Scientist: The target is the rhodanese domain of a probable molybdopterin-synthase adenylyltransferase from Porphyra purpurea: NSFKYIILDVRSKEEYEESHLDKAVNLPIKDMKKRYYSDLNLQDKISFIYCSVDSRSIFAYNFLRKQEFKVIRVKGGLSSWTNIIGNEKL

The starting binder is a nanobody: EVQLLESGGGEVQPGGSLRLSCAASGFISNIQAMSWYRQAPGKQREWVSVILINGDTKYAESVKGRFTISRDNAKNTLYLQMSSLRAEDTAVYYCTSLKLVNPASGRFKDYWGQGTLVTVKP

Predicted complex (target, then binder):
Amino acid sequence: NSFKYIILDVRSKEEYEESHLDKAVNLPIKDMKKRYYSDLNLQDKISFIYCSVDSRSIFAYNFLRKQEFKVIRVKGGLSSWTNIIGNEKL
Amino acid sequence: EVQLLESGGGEVQPGGSLRLSCAASGFISNIQAMSWYRQAPGKQREWVSVILINGDTKYAESVKGRFTISRDNAKNTLYLQMSSLRAEDTAVYYCTSLKLVNPASGRFKDYWGQGTLVTVKP
């Protein structure tokens, strides 16, 4: 089996519905604190976490990492993902 | 494009050790994770180990305690230190990388090397 990944948008439902990264799954911080993520099978995946600003993704990263999930945080939110693509050309 | 080139395979006696290397070149920015897979003759390819960009590692249960994955970021090289080798470890070992290629769409791409053969003699 190849490894699997999931993209977690930890912003509010309203923010997610307005716009989000393609294929991202919404897991707002309040649902994460209640552990409402069992159906996502996070144990079997690498979770890429983003938000609009760093604070929520920092919380989510630390929270999920303490549960021994394999997580990677994208710093700076959505704009940082765009910068990563731009920097690849250099 | 990312190019991955494995080396270090060979023949070894049971209980022996080998270190595999995987040199990454090309457009290697934004690689989020690198992994080893292996495929024994007649079997499906199986995951062996992964190292994430943050340094976290994970191992398949069959190799835990015997194999160590590591990465040298200055050399863009992934390693697999294998010890206490057994006949069932005989396989072609593949290096892979998971790269974020389109963050606007959340697209990731896997790149694969051509493999290096490890043979543990009976």
């Amino acid at each position: 089996n190849s490894f699997k990944y999931i993209i977690l948008d930890v912003r509010s439902k309203e923010e997610y519905e307005e716009s989000h990264l393609d294929k991202a799954v919404n897991l707002p911080i309040k649902d994460m604190k209640k552990r409402y993520y069992s159906d996502l099978n996070l144990q079997d995946k690498i979770s890429f976490i983003y938000c609009s600003v760093d604070s929520r993704s920092i919380f989510a990263y630390n929270f999920l990492r303490k549960q021994e999930f394999k997580v990677i945080r994208v710093k700076g939110g959505l704009s940082s993902w765009t910068n990563i693509i731009g920097n690849e050309k250099l | 494009e990312v190019q991955l080139l494995e080396s270090g395979g060979g023949e070894v006696q049971p209980g022996g050790s080998l270190r595999l290397s995987c040199a990454a070149s090309g457009f290697i920015s934004n690689i989020q994770a690198m992994s080893w897979y292996r495929q024994a003759p007649g079997k499906q390819r199986e995951w062996v180990s992964v190292i994430l960009i943050n340094g976290d590692t994970k191992y398949a249960e069959s190799v835990k305690g015997r194999f160590t994955i590591s990465r040298d970021n200055a050399k863009n090289t992934l390693y697999l230190q294998m010890s206490s080798l057994r006949a069932e470890d005989t396989a072609v070992y593949y290096c892979t990388s998971l790269k974020l290629v389109n963050p606007a769409s959340g697209r990731f791409k896997d790149y694969w090397g051509q493999g290096t053969l490890v043979t543990v003699k009976p």

Where do they meet?

Colleague: The binder's CDR3 covers a hydrophobic patch formed by target Y5, I7, F48 and W81. CDR2 lies against target I46, K70 and I72 and makes polar contacts with Y61 and R65, while the framework meets target S2 and F3. Numbering is sequential along each chain, not by an antibody scheme. Every structure and outcome here is predicted, and no binding has been measured.

Scientist: Each step mutates the incumbent, the best binder so far. What does N30->D do?

Colleague: N30, in CDR1, only grazes target I84. The variant ranks about level, so the incumbent stays. D30 finds no steady partner, and binder F108 loses contact with target W81. Position 30 is probably too peripheral for the charge to matter.

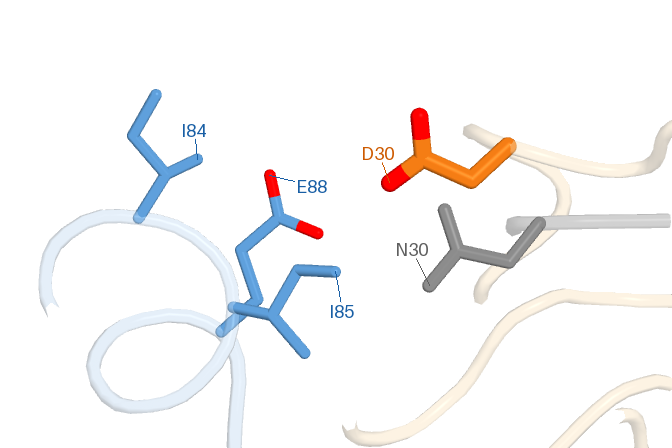
N30->D near target I84, I85 and E88, with the old side chain gray, the new one orange and target residues blue. Here and below, any dashes link polar atoms that lie close in one sampled model; a bond that most other predictions lack is treated as absent in the text.

Scientist: What about S35->L + F108->E?

Colleague: S35 touches target F3, and F108 rests on target Y5, I7, F48 and W81. The pair ranks lower and is dropped. No reliable pose emerges. Burying a carboxylate in that hydrophobic patch is plausibly costly, though the larger residue at 35 may contribute.

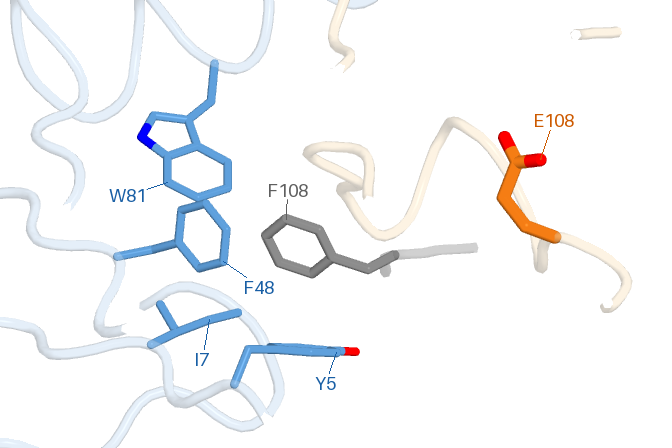
F108->E laid onto the earlier design's pose, with target Y5, I7, F48 and W81.

Scientist: And Q32->L + A104->T + S105->T?

Colleague: Q32 lies against target F48. In CDR3, A104 brushes target L21 and I85, and S105 brushes D22. The ranking hardly moves, and the incumbent holds. The variant's placement is uncertain, so contacts cannot explain the tie.

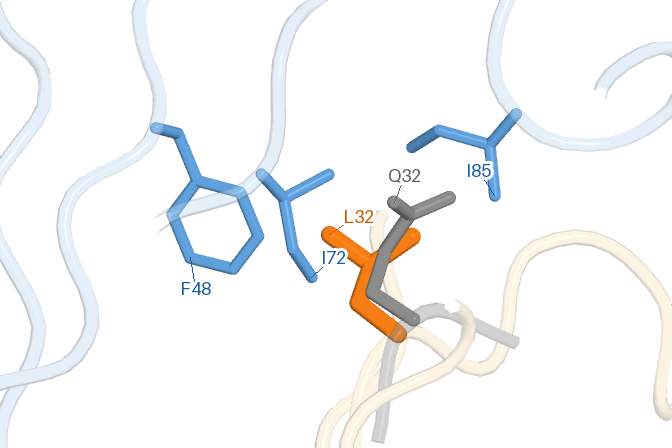
Q32->L with target F48, I72 and I85.

Scientist: How does N54->Q fare?

Colleague: N54, in CDR2, hydrogen-bonds to target Y61 and the backbone of V71. The variant ranks higher and becomes the incumbent. Q54 keeps only the V71 bond, and the pose shifts. Binder K58 gains a salt bridge to target E68, and binder T96 and D110 reach target F3, while hydrogen bonds to the target backbone at F3 and Q43 disappear. The longer amide may help through this repositioning more than through its own contacts.

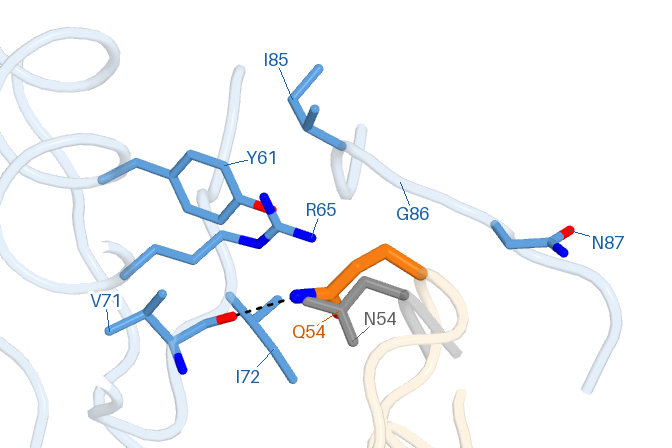
N54->Q with target Y61, R65, V71 and I72.

Scientist: What happens with Q54->D?

Colleague: Q54 has that bond to the backbone of target V71. Predicted binding is weaker, so glutamine stays. In a shifted pose, D54 bonds to target Y61 and touches I72, but binder S35, T96 and D110 all leave target F3. Aspartate lacks the amide's hydrogen-bond donor, which may explain losing V71.

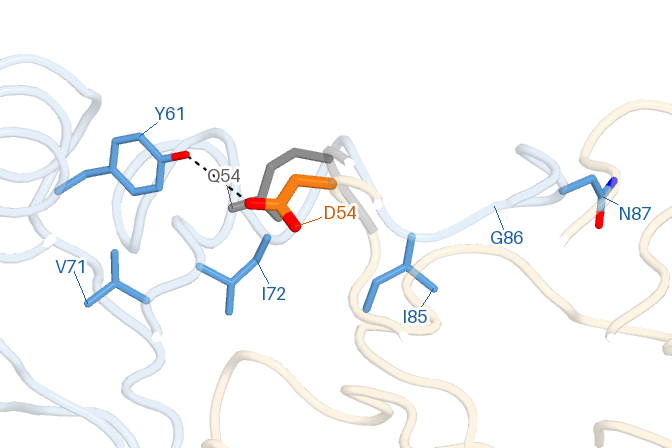
Q54->D with target Y61, V71 and I72.

Scientist: And I31->A + A33->I, in CDR1?

Colleague: I31 contacts target L90, and A33 skims target F3 and I46. This step is predicted to destabilize the complex and is discarded. Without a dependable pose, lost packing at 31 and crowding at 33 are both just possibilities.

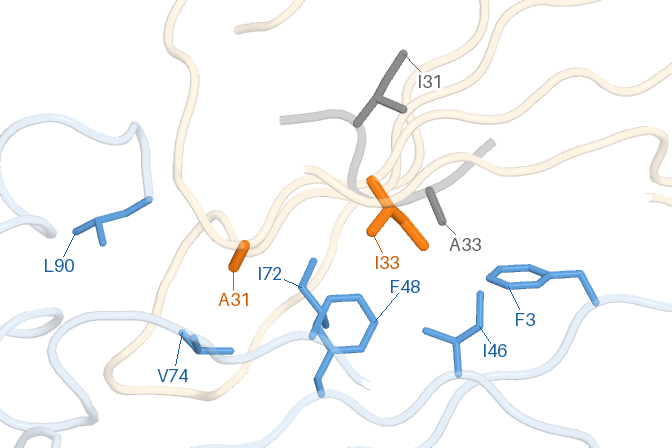
I31->A + A33->I with target F3, I46, F48 and L90.

Scientist: What does D110->L do?

Colleague: D110, in CDR3, sits against target S2 and F3. The variant ranks far lower, and aspartate stays. The new contacts cannot be placed, but the single mutation shows that this position matters. A polar, perhaps acidic, side chain may suit the target's N-terminal end better than a hydrocarbon does.

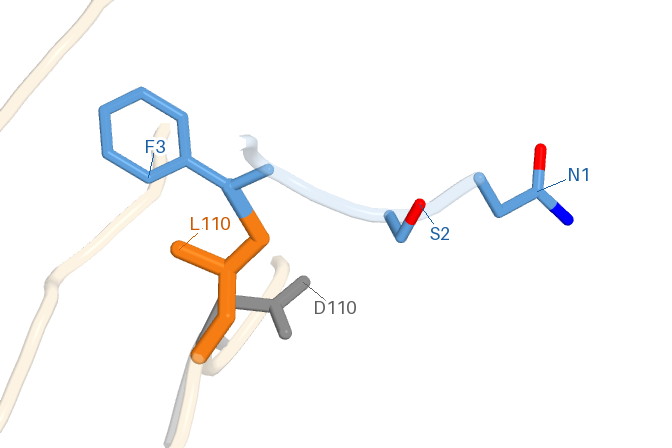
D110->L with target N1, S2 and F3.

Scientist: How about N30->S + Q54->M + D110->T?

Colleague: N30 has no lasting contact, Q54 bonds to target V71, and D110 meets target S2 and F3. Predicted binding is much weaker, so nothing carries forward. The pose is unresolved. Losing the amide at 54 or the carboxylate at 110 could be responsible, but the step cannot separate them.

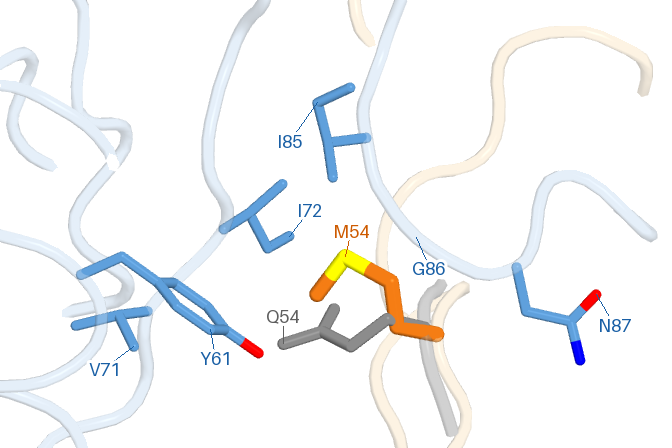
Q54->M laid onto the earlier design's pose, with target Y61, V71 and I72.

Scientist: And N30->V + D56->S + P103->L?

Colleague: N30 is still unengaged, D56 forms a salt bridge with target R65, and P103 leans on target W81. This variant is predicted to bind far more weakly and is set aside. No trustworthy structure results. Serine removes a charge partner and leucine removes proline's constraint on CDR3, and either might hurt.

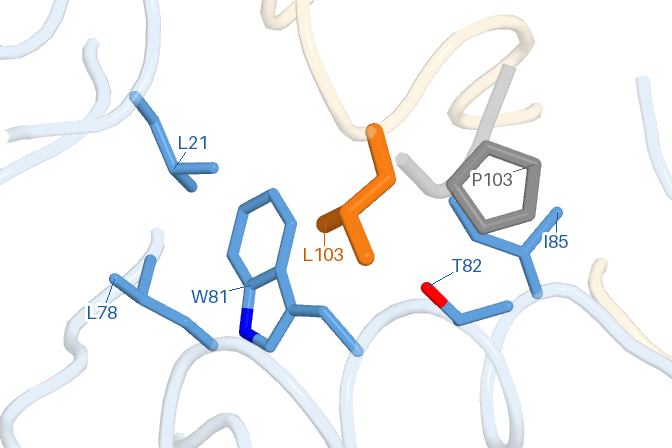
P103->L with target L21, L78, W81 and I85.

Scientist: What of L52->I + I53->Q + G106->Q?

Colleague: L52 nestles among target I46, K70 and I72, and I53 touches target I72 and E88. G106 just reaches target Y5, I7 and W81. The combination ranks below the incumbent, which remains. With the geometry uncertain, I can only suggest that altered branching and added polarity disturb CDR2 packing, or that glutamine crowds CDR3.

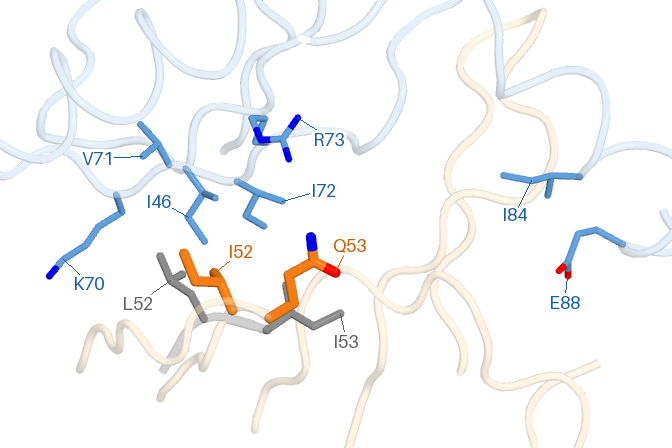
L52->I + I53->Q with target I46, K70, I72 and E88.

Scientist: Does M34->W change anything?

Colleague: M34, in CDR1, contacts target L90. Predicted binding is about the same, and methionine stays. W34 makes no consistent contact with the target, which suggests that this L90 contact contributes little.

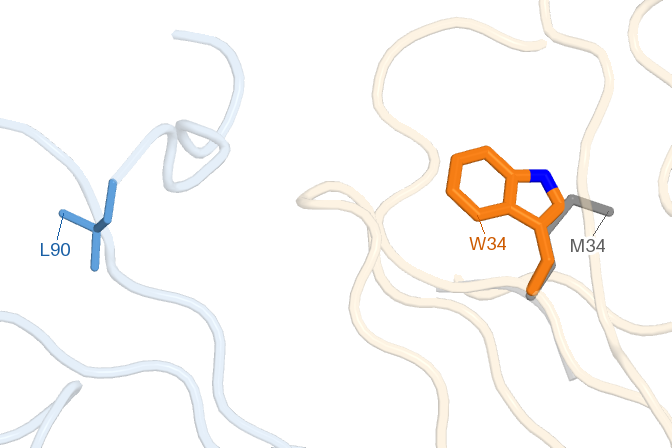
M34->W with target L90.

Scientist: What about Q54->N + A104->S?

Colleague: Q54 holds the backbone of target V71, and A104 grazes target L21. The pair ranks lower and is not kept. It has no clear pose. The result agrees with the earlier preference for glutamine in this background, although serine's share is unknown.

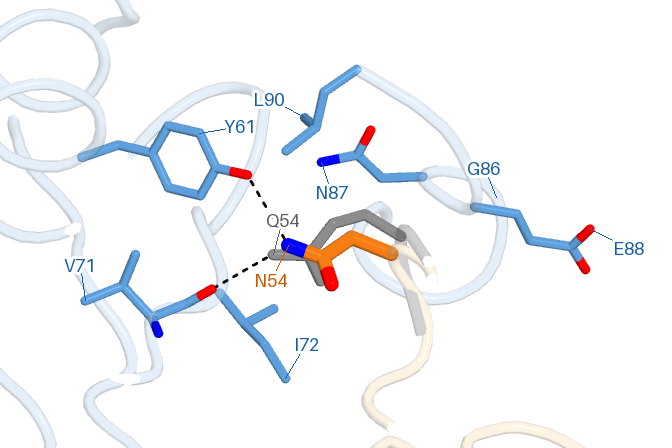
Q54->N with target Y61, V71 and I72.

Scientist: And S29->H + I31->F?

Colleague: S29 has no regular partner, while I31 lies against target L90. The variant is predicted to bind more weakly, leaving the incumbent in place. The rings may fit poorly in CDR1, but there is no reliable pose to check that against.

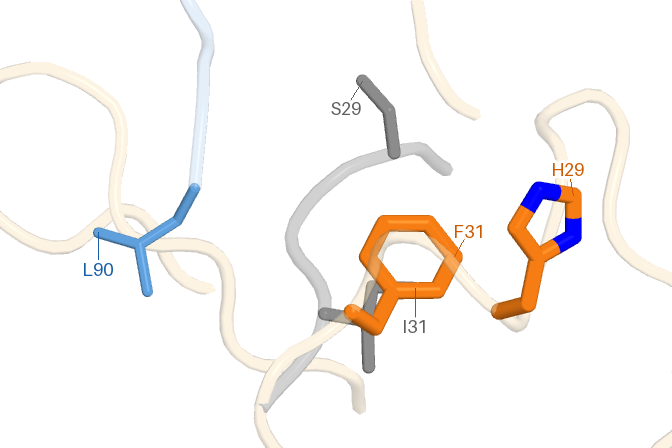
S29->H + I31->F with target L90.

Scientist: How does Q54->N + K58->F + D110->E fare?

Colleague: Q54 bonds to target V71. K58 pairs with target E68 and lies along K70, and D110 touches target S2 and F3. Together the mutations are predicted to stabilize the complex, and all enter the incumbent. N54 bonds to both target Y61 and V71. F58 trades the salt bridge for packing against target R65, F69 and K70, and binder W47 also reaches K70. E110 hydrogen-bonds to target S2. An aromatic ring may suit the long aliphatic stems of arginine and lysine, and glutamate keeps the charge with more reach, but no single mutation can take the credit.

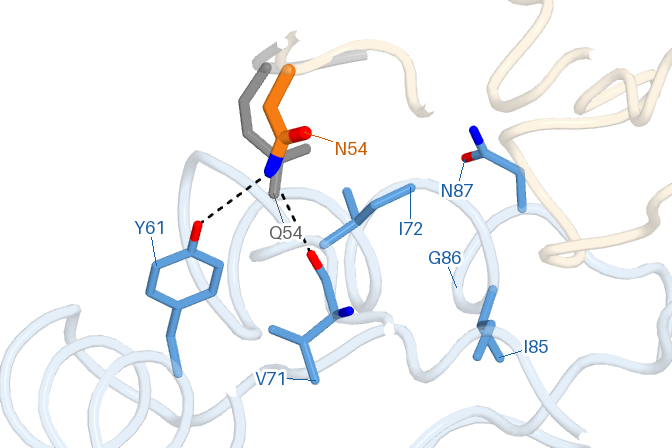
Q54->N with target Y61, V71, I72 and I85.

Scientist: What does N54->Q do in this background?

Colleague: N54 has its bonds to target Y61 and V71. The ranking is essentially unchanged, so asparagine stays. Q54 only brushes target Y61, V71 and I72. Glutamine's earlier advantage apparently depends on the rest of the interface.

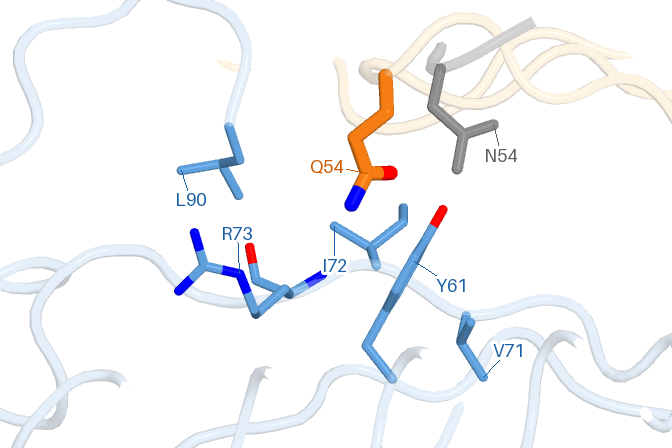
N54->Q with target Y61, V71, I72 and R73.

Scientist: And T96->Y + F108->L, in CDR3?

Colleague: In this incumbent, T96 has no steady contact, and F108 touches target Y5 and F48. Predicted binding is stronger, and both mutations are kept. The pose shifts, with binder Y96, Y37 and W112 gathering around target K4, while L108 contacts target Y5, I7, F48 and W81. Binder S35 leaves target F3, and the hydrogen bonds from N54 to target V71 and from E110 to target S2 are lost. Aromatic packing around the lysine and leucine's fit in the patch may outweigh those losses, though their shares cannot be separated.

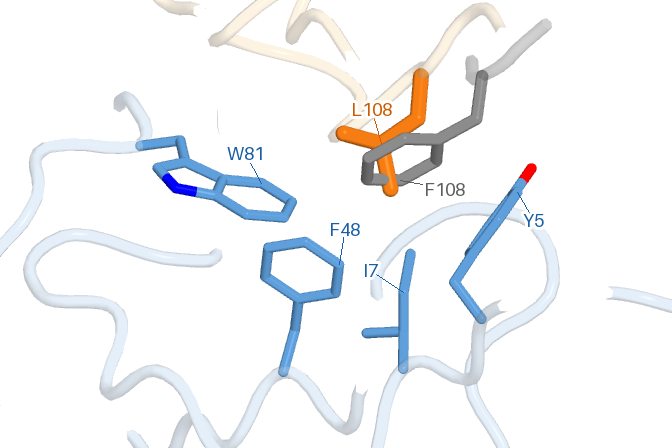
F108->L with target Y5, I7, F48 and W81.

Scientist: What about L52->G + F58->P + G106->A?

Colleague: L52 contacts target I46, K70 and I72, and F58 covers target R65, E68, F69 and K70. G106 skims target I7, L21 and W81. The variant ranks much lower and is dropped. G52 scarcely reaches target I72, P58 retains only R65, and A106 settles against L21 and W81. As the pose shifts, binder Q32 gains target W81, A33 gains F48, and V50 moves from K70 to I72. Binder Y37 and I53 lose target K4 and I72, respectively. Stripping large side chains from CDR2 probably costs more than the new contacts return, and proline may also strain the backbone.

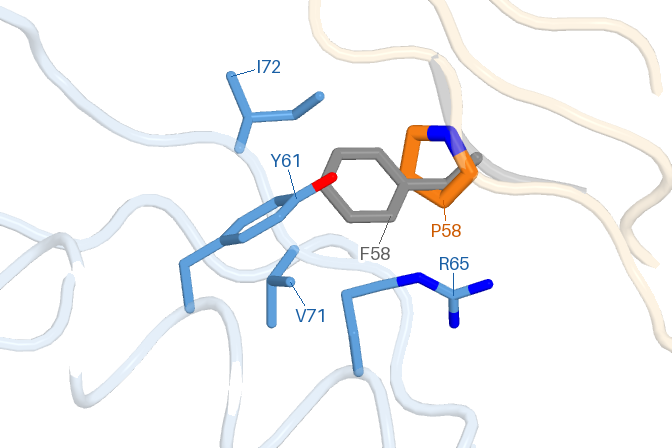
F58->P with the old binder laid onto the new pose, beside target Y61, R65, V71 and I72.

Scientist: Which design ranks highest overall?

Colleague: The one carrying K58->F + T96->Y + F108->L + D110->E, with position 54 back at asparagine. It ranks far above the start, and its interface is predicted with moderate confidence: EVQLLESGGGEVQPGGSLRLSCAASGFISNIQAMSWYRQAPGKQREWVSVILINGDTFYAESVKGRFTISRDNAKNTLYLQMSSLRAEDTAVYYCYSLKLVNPASGRLKEYWGQGTLVTVKP

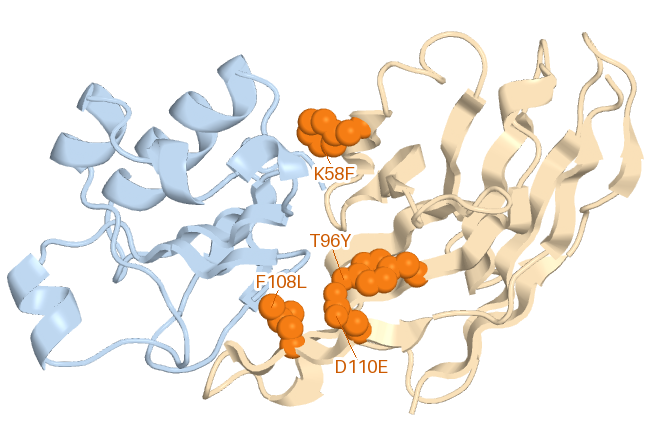
The whole final complex, with the target pale blue, the binder pale orange and side chains that differ from the start as orange spheres.

Scientist: So what does this target want from a binder?

Colleague: The predictions favor nonpolar CDR3 side chains, here L98, L100, P103 and L108, over the target's Y5, I7, F48 and W81 patch. In CDR2 they favor aliphatic L52 and I53 against target I72, an amide at 54 near target Y61 and V71, and acidic D56 opposite target R65. The top design also sets aromatic rings against the target's lysines, with binder W47 and F58 on K70 and binder Y37, Y96 and W112 on K4. Position 110 does best with an acidic residue, although the final contacts do not explain why.

The predictions most clearly disfavor leucine at 110 and aspartate at 54. Less certainly, because those mutations come in combinations, they argue against putting a charge at 108, adding bulk at 31 or 33, removing the packing at 52 and 58, or replacing D56 and P103.